The binder covered a surface of KhpA, an RNA-binding protein from Bacillota, formed by helical segments and a neighbouring strand. Hydrophobic side chains lay there among charged ones and exposed backbone groups.

The target sequence, possibly a single domain of the protein, was: MNEPVPSGARALLVLLLSNLVDHPDAVRVLEQERSGAVIFRVSVHPEDVGKVVGRGGRIVKAIRNLVRAAASQEGRRAMVEVGSP

The starting binder was a nanobody, numbered here sequentially along its chain: QVQLVESGGGLVQAGGSLTLSCVASGRTSNTNTMGWFRQAPGKEREFVAAIRLVGGTTNYADSVKGRFTISRDDAKNTVYLQMNSLKPEETAVYYCAASLTIGGPPRAEKYDYWGQGTQVTVSS

Backbone model:
């Protein structure tokens, strides 16, 4: 049986993060399944937290909306959590 | 949780070619970069090449640019290293490595999983 191919939602999240951060070698995206949903747990370099969250949480809210929309097209529910794994 | 198994090593004459393969298994969904390192006897492990699994961006050590090509078959969860115009000084154990980070740099400490290695011997 073939190994799973990365989802479009995960690929979108990785693309967004890579364009926002200065330290991509410190960015981890860990996928965790629970009861009908996937959680993407994101950690970034401390110097990049503000770039990912944005003023008033504006950037991370946009990231969540885009990732949720992409996951919905795949029949999945997705959540993005920014913090340490 | 991620297992990496290299194959394709062996003995080759200088100027020859080899293709190395690395099959990843287990919980591979969190792996974002795969790459190759090599270690000659008495030397530190050195970076050879890496590929980002989203977007396919590749990075090569200067010493192998133009001669080595890293590629991936997503369906087989396999990464390849095509090595052309091999030199005797490229005799080493070649290791497959995988990183949970999205931008895996040419530094071994940034890679989370390692294979057992495959010997490449380039004779004069």

All structures and outcomes were computed, and none was checked by experiment. Each design was built on, and compared with, the best one so far, termed the template.

## Design 1: Asn32

Asn32, in the binder's CDR1, hydrogen-bonded to target Arg10. The Asn32 to Asp variant was predicted to bind the target far worse. No reliable pose emerged, an unexplained result given that aspartate would ordinarily complement arginine.

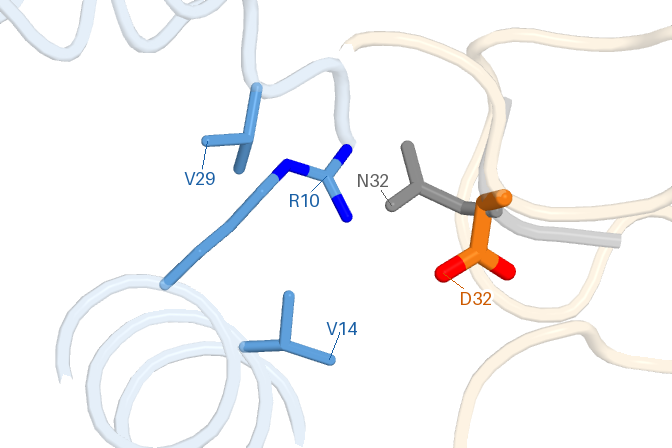
Asn32 to Asp near target Arg10, Val14 and Val29, with the old side chain gray, the new one orange and the target blue. Here and below, any dashes link polar atoms that lie close in one sampled model; the text counts only contacts that most of the models share.

## Design 2: Asn30 and Ile102

The binder's changes were Asn30 to Met and Ile102 to Val. Asn30 (CDR1) had packed against target Leu30 and hydrogen-bonded with Arg10 and the Glu31 backbone. Ile102 (CDR3) had lain against target Val14, Leu17, Ser18, Pro24 and Val27, pairing backbones with Val27. The pair yielded a binder predicted to grip less firmly than the template. Its placement was uncertain; methionine lacks the amide, and valine may have underfilled the largely hydrophobic patch.

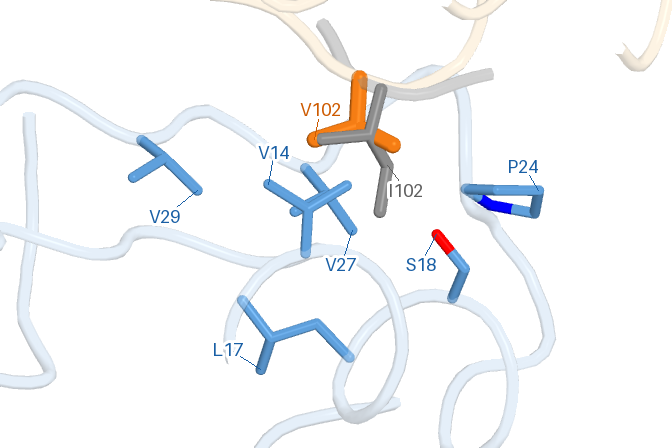
Ile102 to Val beside target Val14, Leu17, Ser18, Pro24 and Val27.

## Design 3: Ser29, Thr33 and Ala108

This design combined Ser29 to Gln and Thr33 to Ile in CDR1 with Ala108 to Pro in CDR3. Only Ser29 had made steady contact, through a backbone hydrogen bond to target Arg10. For this binder, the changes were predicted to help binding greatly, and the design became the template.

Gln29 kept that bond and also packed against target Glu31. Target Asp25 gained a backbone hydrogen bond with binder Gly103 and packing from binder Lys110. Ile33 and Pro108 made no lasting contact but may have steadied their loops; the credit could not be divided.

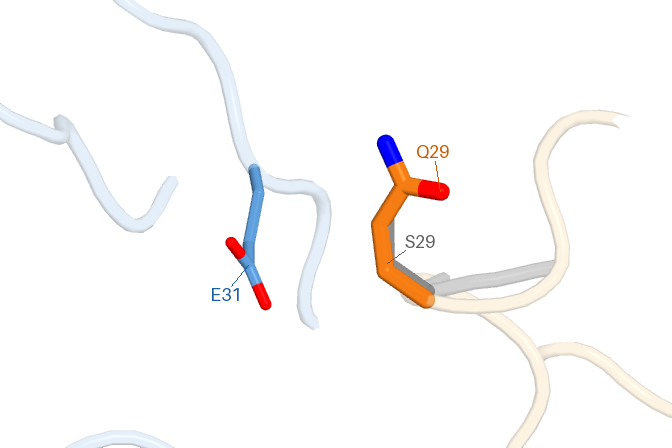
Ser29 to Gln beside target Glu31.

## Design 4: Asn30, Ile102 and Gly104

The binder received Asn30 to Gln, Ile102 to His and Gly104 to His. Asn30 had held the target's strand, Ile102 had filled the hydrophobic patch, and Gly104 had grazed target Pro24 and Asp25. The variant was expected to bind far worse. It could not be placed with confidence, and a polar ring on the hydrophobic patch was one plausible cause.

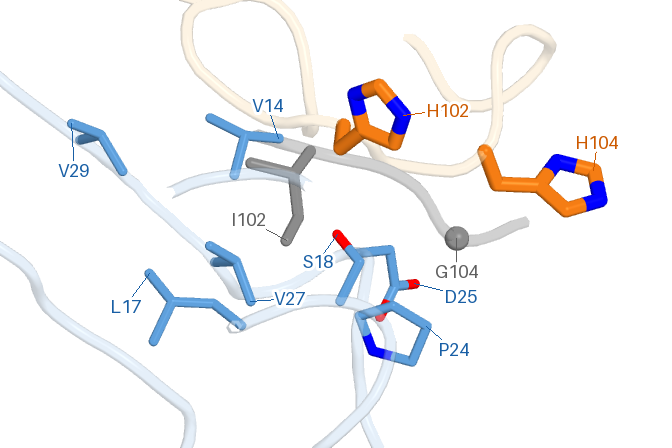
Ile102 to His and Gly104 to His near target Val14, Leu17, Pro24, Asp25 and Val27.

## Design 5: Asn30, Thr101 and Gly104

The changes were Asn30 to Ile, Thr101 to Gly and Gly104 to Pro. Binder Asn30 had bonded to the strand's backbone, while in CDR3 Thr101 had rested on target Asp25 and Arg28, and Gly104 had brushed Pro24 and Asp25. Compared with the template, the resulting binder was expected to grip much less firmly. No dependable complex was obtained, perhaps because an amide was lost and the CDR3 backbone altered together.

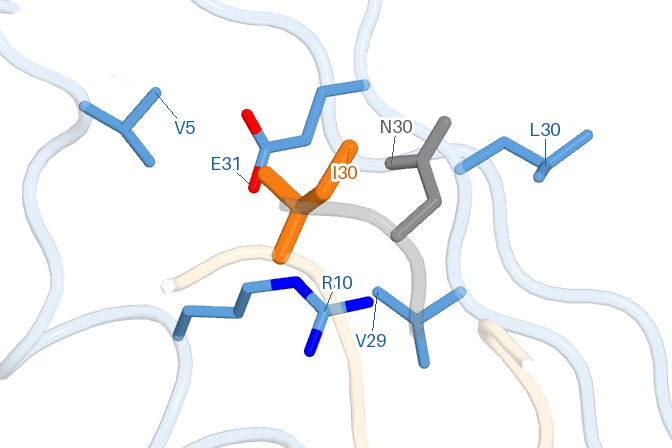
Asn30 to Ile near target Arg10, Val29, Leu30 and Glu31.

## Design 6: Gln29 and Thr31

Gln29 to Ser was paired with Thr31 to Val. Binder Gln29 had contacted target Arg10 and Glu31, whereas Thr31 had scarcely reached Arg10. The pair was predicted to be roughly binding-neutral, and the template was retained. Ser29 kept the backbone bond to Arg10, and Val31 remained marginal. The Glu31 packing and binder Gly103's bond to target Asp25 disappeared, suggesting that neither was essential.

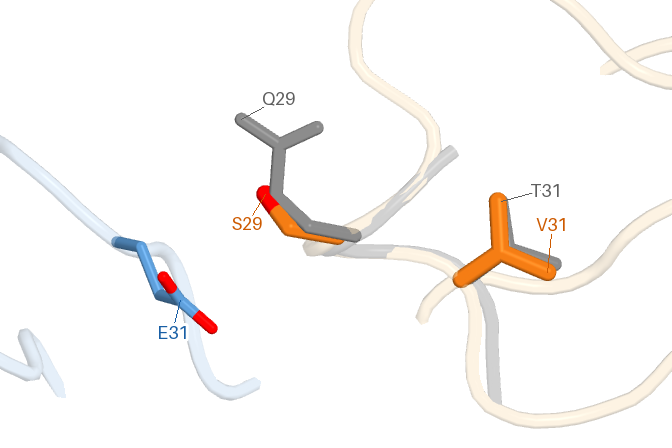
Gln29 to Ser and Thr31 to Val, with target Glu31.

## Design 7: Asn32 and Arg52

Asn32 to Asp was combined with Arg52 to His in CDR2. Binder Asn32 had hydrogen-bonded to target Arg10, and Arg52 had lacked a steady contact. This variant was predicted to bind better, and it became the template.

Asp32 formed a salt bridge with Arg10, while His52 stayed off the target. Target Asp25 lost its contacts with binder Gly103 and Pro105. Since the same aspartate had fared badly in the starting nanobody, its value apparently depended on context, whether the removal of Arg52's positive charge or the changes inherited from design 3.

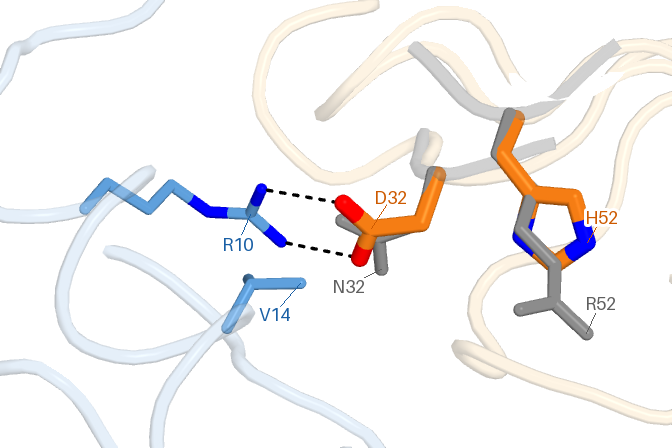
Asn32 to Asp and Arg52 to His, with target Arg10 and Val14.

## Design 8: Arg27, Asp32 and Gly104

The binder took Arg27 to Tyr, Asp32 to Asn and Gly104 to Asp. Asp32 had been salt-bridged to target Arg10; Arg27 and Gly104 had only skimmed target Glu31 and Asp25, respectively. These changes yielded a binder with a weaker predicted grip than the template's.

Asn32 made only a hydrogen bond, Tyr27 remained peripheral and Asp104 had no steady contact, although binder Pro105 regained target Asp25. The lost charge pair, or an acid placed near Asp25, may have been responsible.

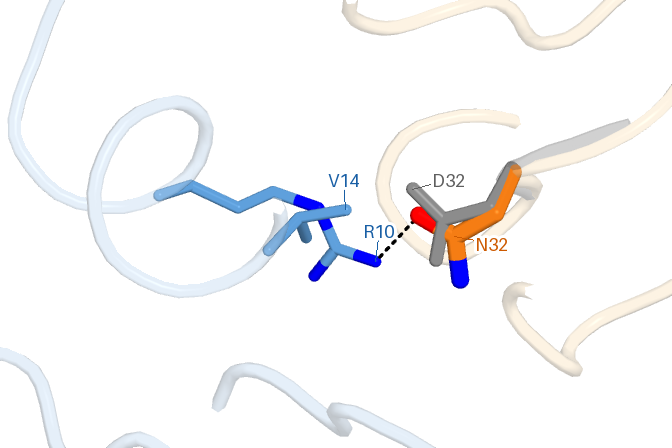
Asp32 to Asn near target Arg10 and Val14.

## Design 9: Thr101 and Lys110

CDR3 received Thr101 to Ile and Lys110 to Tyr. Both original residues had packed against target Asp25, with Thr101 also touching Arg28 and Lys110 forming a salt bridge to Asp25. The changes were predicted to hinder binding severely. The pose was unresolved, plausibly because a charged site had lost both a hydroxyl and a counter-charge.

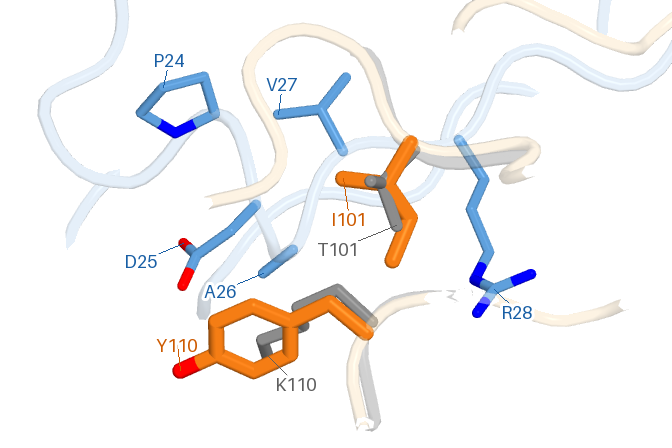
Thr101 to Ile and Lys110 to Tyr, laid onto the earlier design's pose near target Asp25 and Arg28.

## Design 10: Gly104

Binder Gly104 had only glancing contact with target Asp25. The Gly104 to Arg variant was computed to bind far worse. No convincing pose was found, despite the chance of a charge pair. The loop may have required glycine's small size or backbone freedom, consistent with the poorer predictions for designs carrying His, Pro or Asp there.

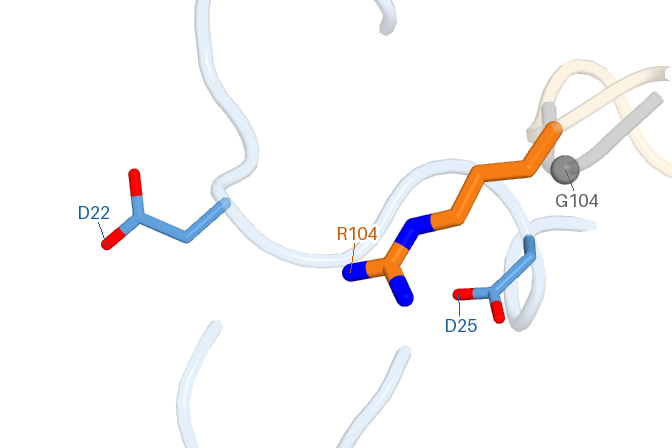
Gly104 to Arg near target Asp22 and Asp25.

## Design 11: Asn30 and Asp32

Asn30 to Ser accompanied Asp32 to Asn. Binder Asn30 had engaged target Leu30 and the Glu31 backbone, and Asp32 had paired with Arg10. The outcome was a binder modelled to grip far less firmly than the template.

Ser30 kept both contacts and added a backbone bond to Arg10, and binder Pro105 again met target Asp25. Asn32 reduced the salt bridge to a hydrogen bond, which may have contributed, but the contacts did not explain so large a decline.

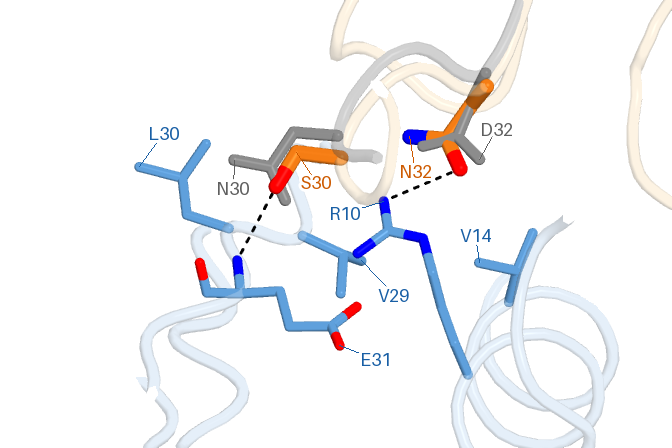
Asn30 to Ser and Asp32 to Asn near target Arg10, Leu30 and Glu31.

## Design 12: Gln29, Asn30 and Leu100

The changes were Gln29 to Ser, Asn30 to Ser and Leu100 to Ile. The CDR1 pair had engaged target Arg10, Leu30 and Glu31, while Leu100 in CDR3 had packed against target Arg28. For this binder, the combination was expected to hinder binding greatly.

The pose shifted, leaving both serines in faint contact. Ile100 still met Arg28, but binder Thr101 no longer did. Shortening two adjacent side chains may have loosened CDR1's hold.

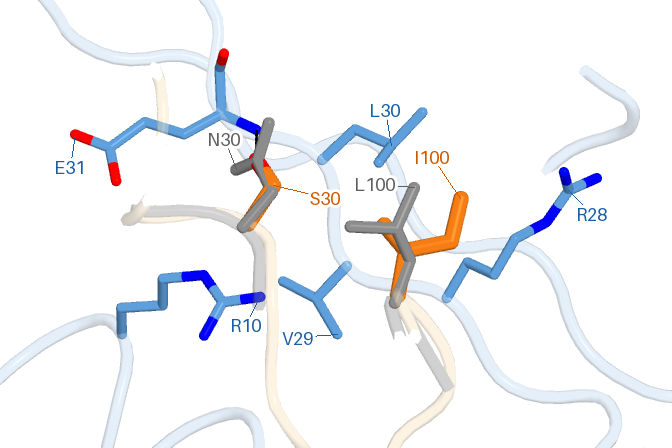
Asn30 to Ser and Leu100 to Ile near target Arg10, Arg28, Leu30 and Glu31.

## Design 13: Gly103, Gly104 and Arg107

CDR3 took Gly103 to Pro, Gly104 to Ser and Arg107 to Trp. Gly103 had shared a backbone hydrogen bond with target Pro24, Gly104 had grazed Asp25, and Arg107 had formed a salt bridge with Asp25. The variant was predicted to bind much worse. Its position could not be established. Proline has no backbone NH to donate and tryptophan no charge, so several losses may have coincided.

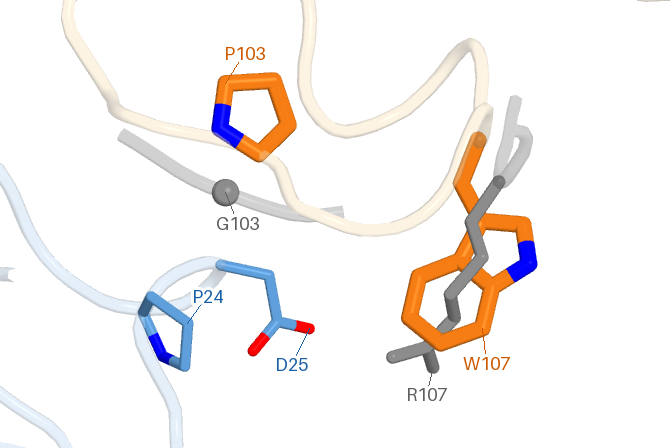
Gly103 to Pro and Arg107 to Trp near target Pro24 and Asp25.

## Design 14: Thr101

Thr101 to Gly, tested alone, removed the binder side chain lying against target Asp25 and Arg28. It yielded a binder predicted to grip far less firmly than the template. No trustworthy pose remained, suggesting that threonine supplied needed packing or restrained the loop beside Ile102.

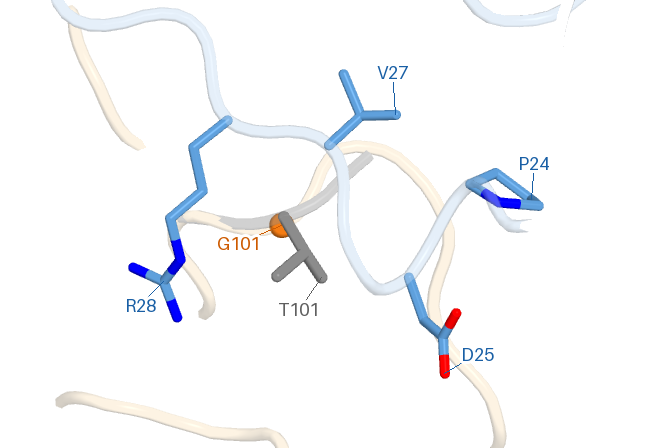
Thr101 to Gly near target Pro24, Asp25, Val27 and Arg28.

## Design 15: Ile102

The only change was Ile102 to Leu. This binder residue had covered the hydrophobic patch and paired backbones with target Pro24 and Val27. The change was computed to be about binding-neutral, and the template stood. Leucine kept the backbone bonds and packed against target Val14, Pro24 and Val27, though not Leu17 or Ser18. An aliphatic group of equal size apparently sufficed.

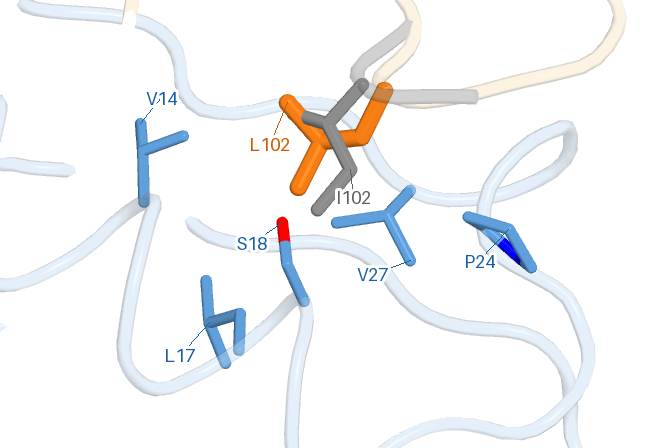
Ile102 to Leu among target Val14, Leu17, Ser18, Pro24 and Val27.

## Design 16: Ser99, Thr101 and Lys110

Ser99 to Thr joined Thr101 to Gly and Lys110 to Asn. Binder Ser99 had made no steady contact, Thr101 had touched target Asp25 and Arg28, and Lys110 had been salt-bridged to Asp25. The variant was expected to bind far worse. It lacked a credible pose, but Gly101 alone had done likewise, so the other changes could not be judged.

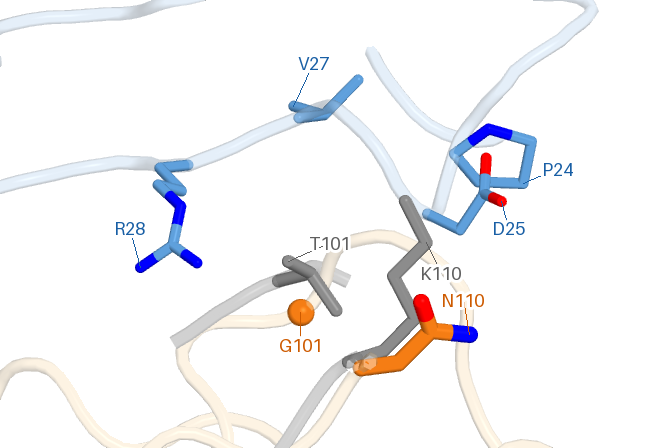
Thr101 to Gly and Lys110 to Asn, laid onto the earlier design's pose near target Asp25 and Arg28.

## Design 17: Thr31

Thr31, in CDR1, had no persistent contact with the target. Thr31 to Ile yielded a binder predicted to grip more firmly, which became the template. Ile31 only brushed target Arg10, too little to explain the gain; an effect on the loop's shape was possible.

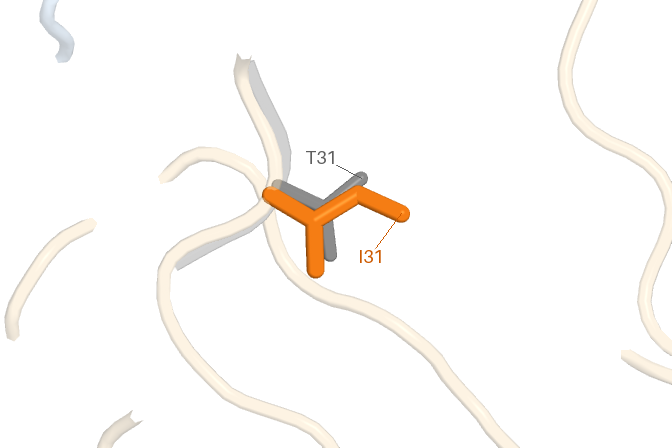
Thr31 to Ile, with no target residue close enough to be drawn.

## Design 18: Thr101

Thr101 to Phe placed an aromatic ring where the binder had packed against target Asp25 and Arg28. The change was predicted to hinder binding sharply. No arrangement was modelled with confidence. Together with the glycine and isoleucine designs, this suggested a site suited to a compact, polar side chain.

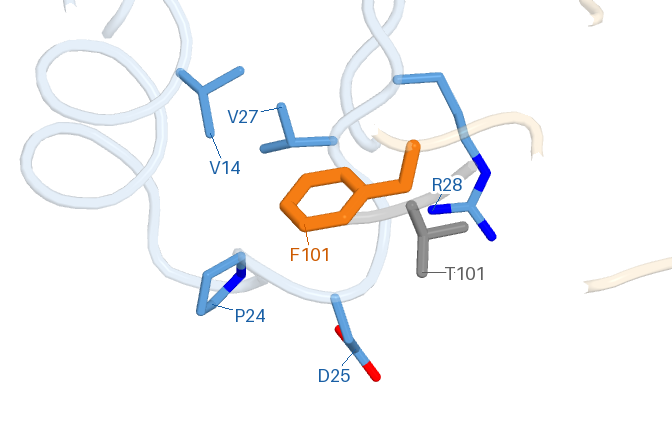
Thr101 to Phe near target Pro24, Asp25, Val27 and Arg28.

## Design 19: Val54, Leu100 and Lys110

The changes were Val54 to Asp, Leu100 to Phe and Lys110 to Tyr. Binder Val54 (CDR2) had packed against target Ala11 and Val14, Leu100 had lightly touched Val27 through Leu30, and Lys110 had paired with Asp25. The variant was predicted to bind far worse. Its pose was indeterminate; a charge on a nonpolar surface and a lost salt bridge were both plausible causes.

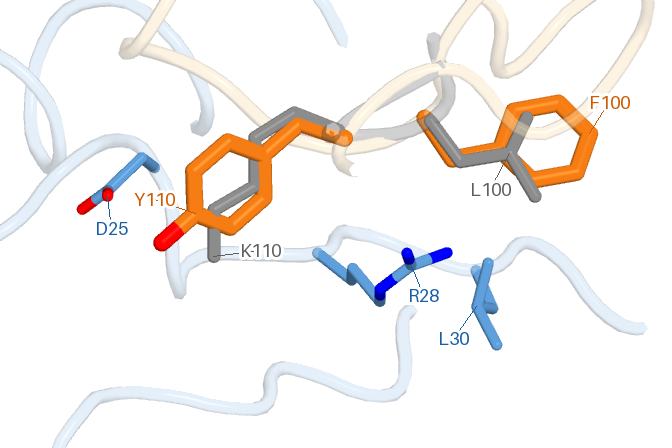
Leu100 to Phe and Lys110 to Tyr, laid onto the earlier design's pose near target Asp25, Arg28 and Leu30.

## The resulting interface

Design 17 was the best overall, with a confidently modelled interface and far better predicted binding than the starting nanobody. It carried Ser29 to Gln, Thr31 to Ile, Asn32 to Asp, Thr33 to Ile, Arg52 to His and Ala108 to Pro.

Its sequence was: QVQLVESGGGLVQAGGSLTLSCVASGRTQNIDIMGWFRQAPGKEREFVAAIHLVGGTTNYADSVKGRFTISRDDAKNTVYLQMNSLKPEETAVYYCAASLTIGGPPRPEKYDYWGQGTQVTVSS

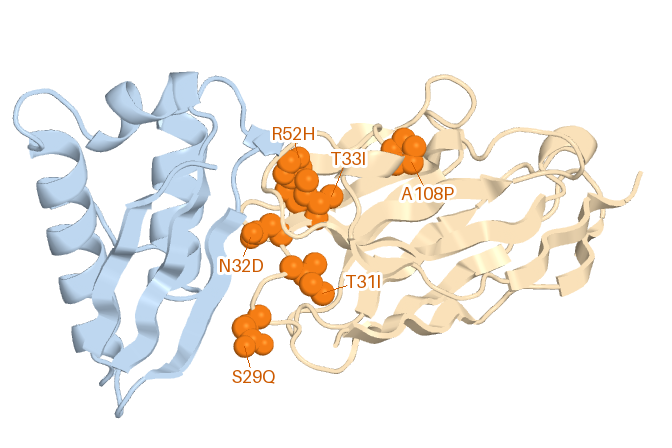
The final complex, with the target pale blue, the binder pale orange and side chains differing from the start as orange spheres.

The predictions favored aliphatic side chains on the target's hydrophobic surface: Ile or Leu at binder position 102, with backbone bonds to target Pro24 and Val27, and Val54 against target Ala11 and Val14. Around these, the preferred binder matched the target's charges, with Arg107 and Lys110 facing Asp25, Asp112 facing Arg28 and, in a suitable background, Asp32 facing Arg10. Binder Gln29 and Asn30 held target Arg10 and the strand, while Ile31 was favored with little direct contact.

The predictions argued most clearly against removing or greatly enlarging the side chain of binder Thr101 and against arginine in place of Gly104. Less certainly, because these changes came only in combination, they disfavored replacing Asn30 or Gly103, placing smaller or polar residues at 102, charging position 54, and removing the positive charges that met target Asp25.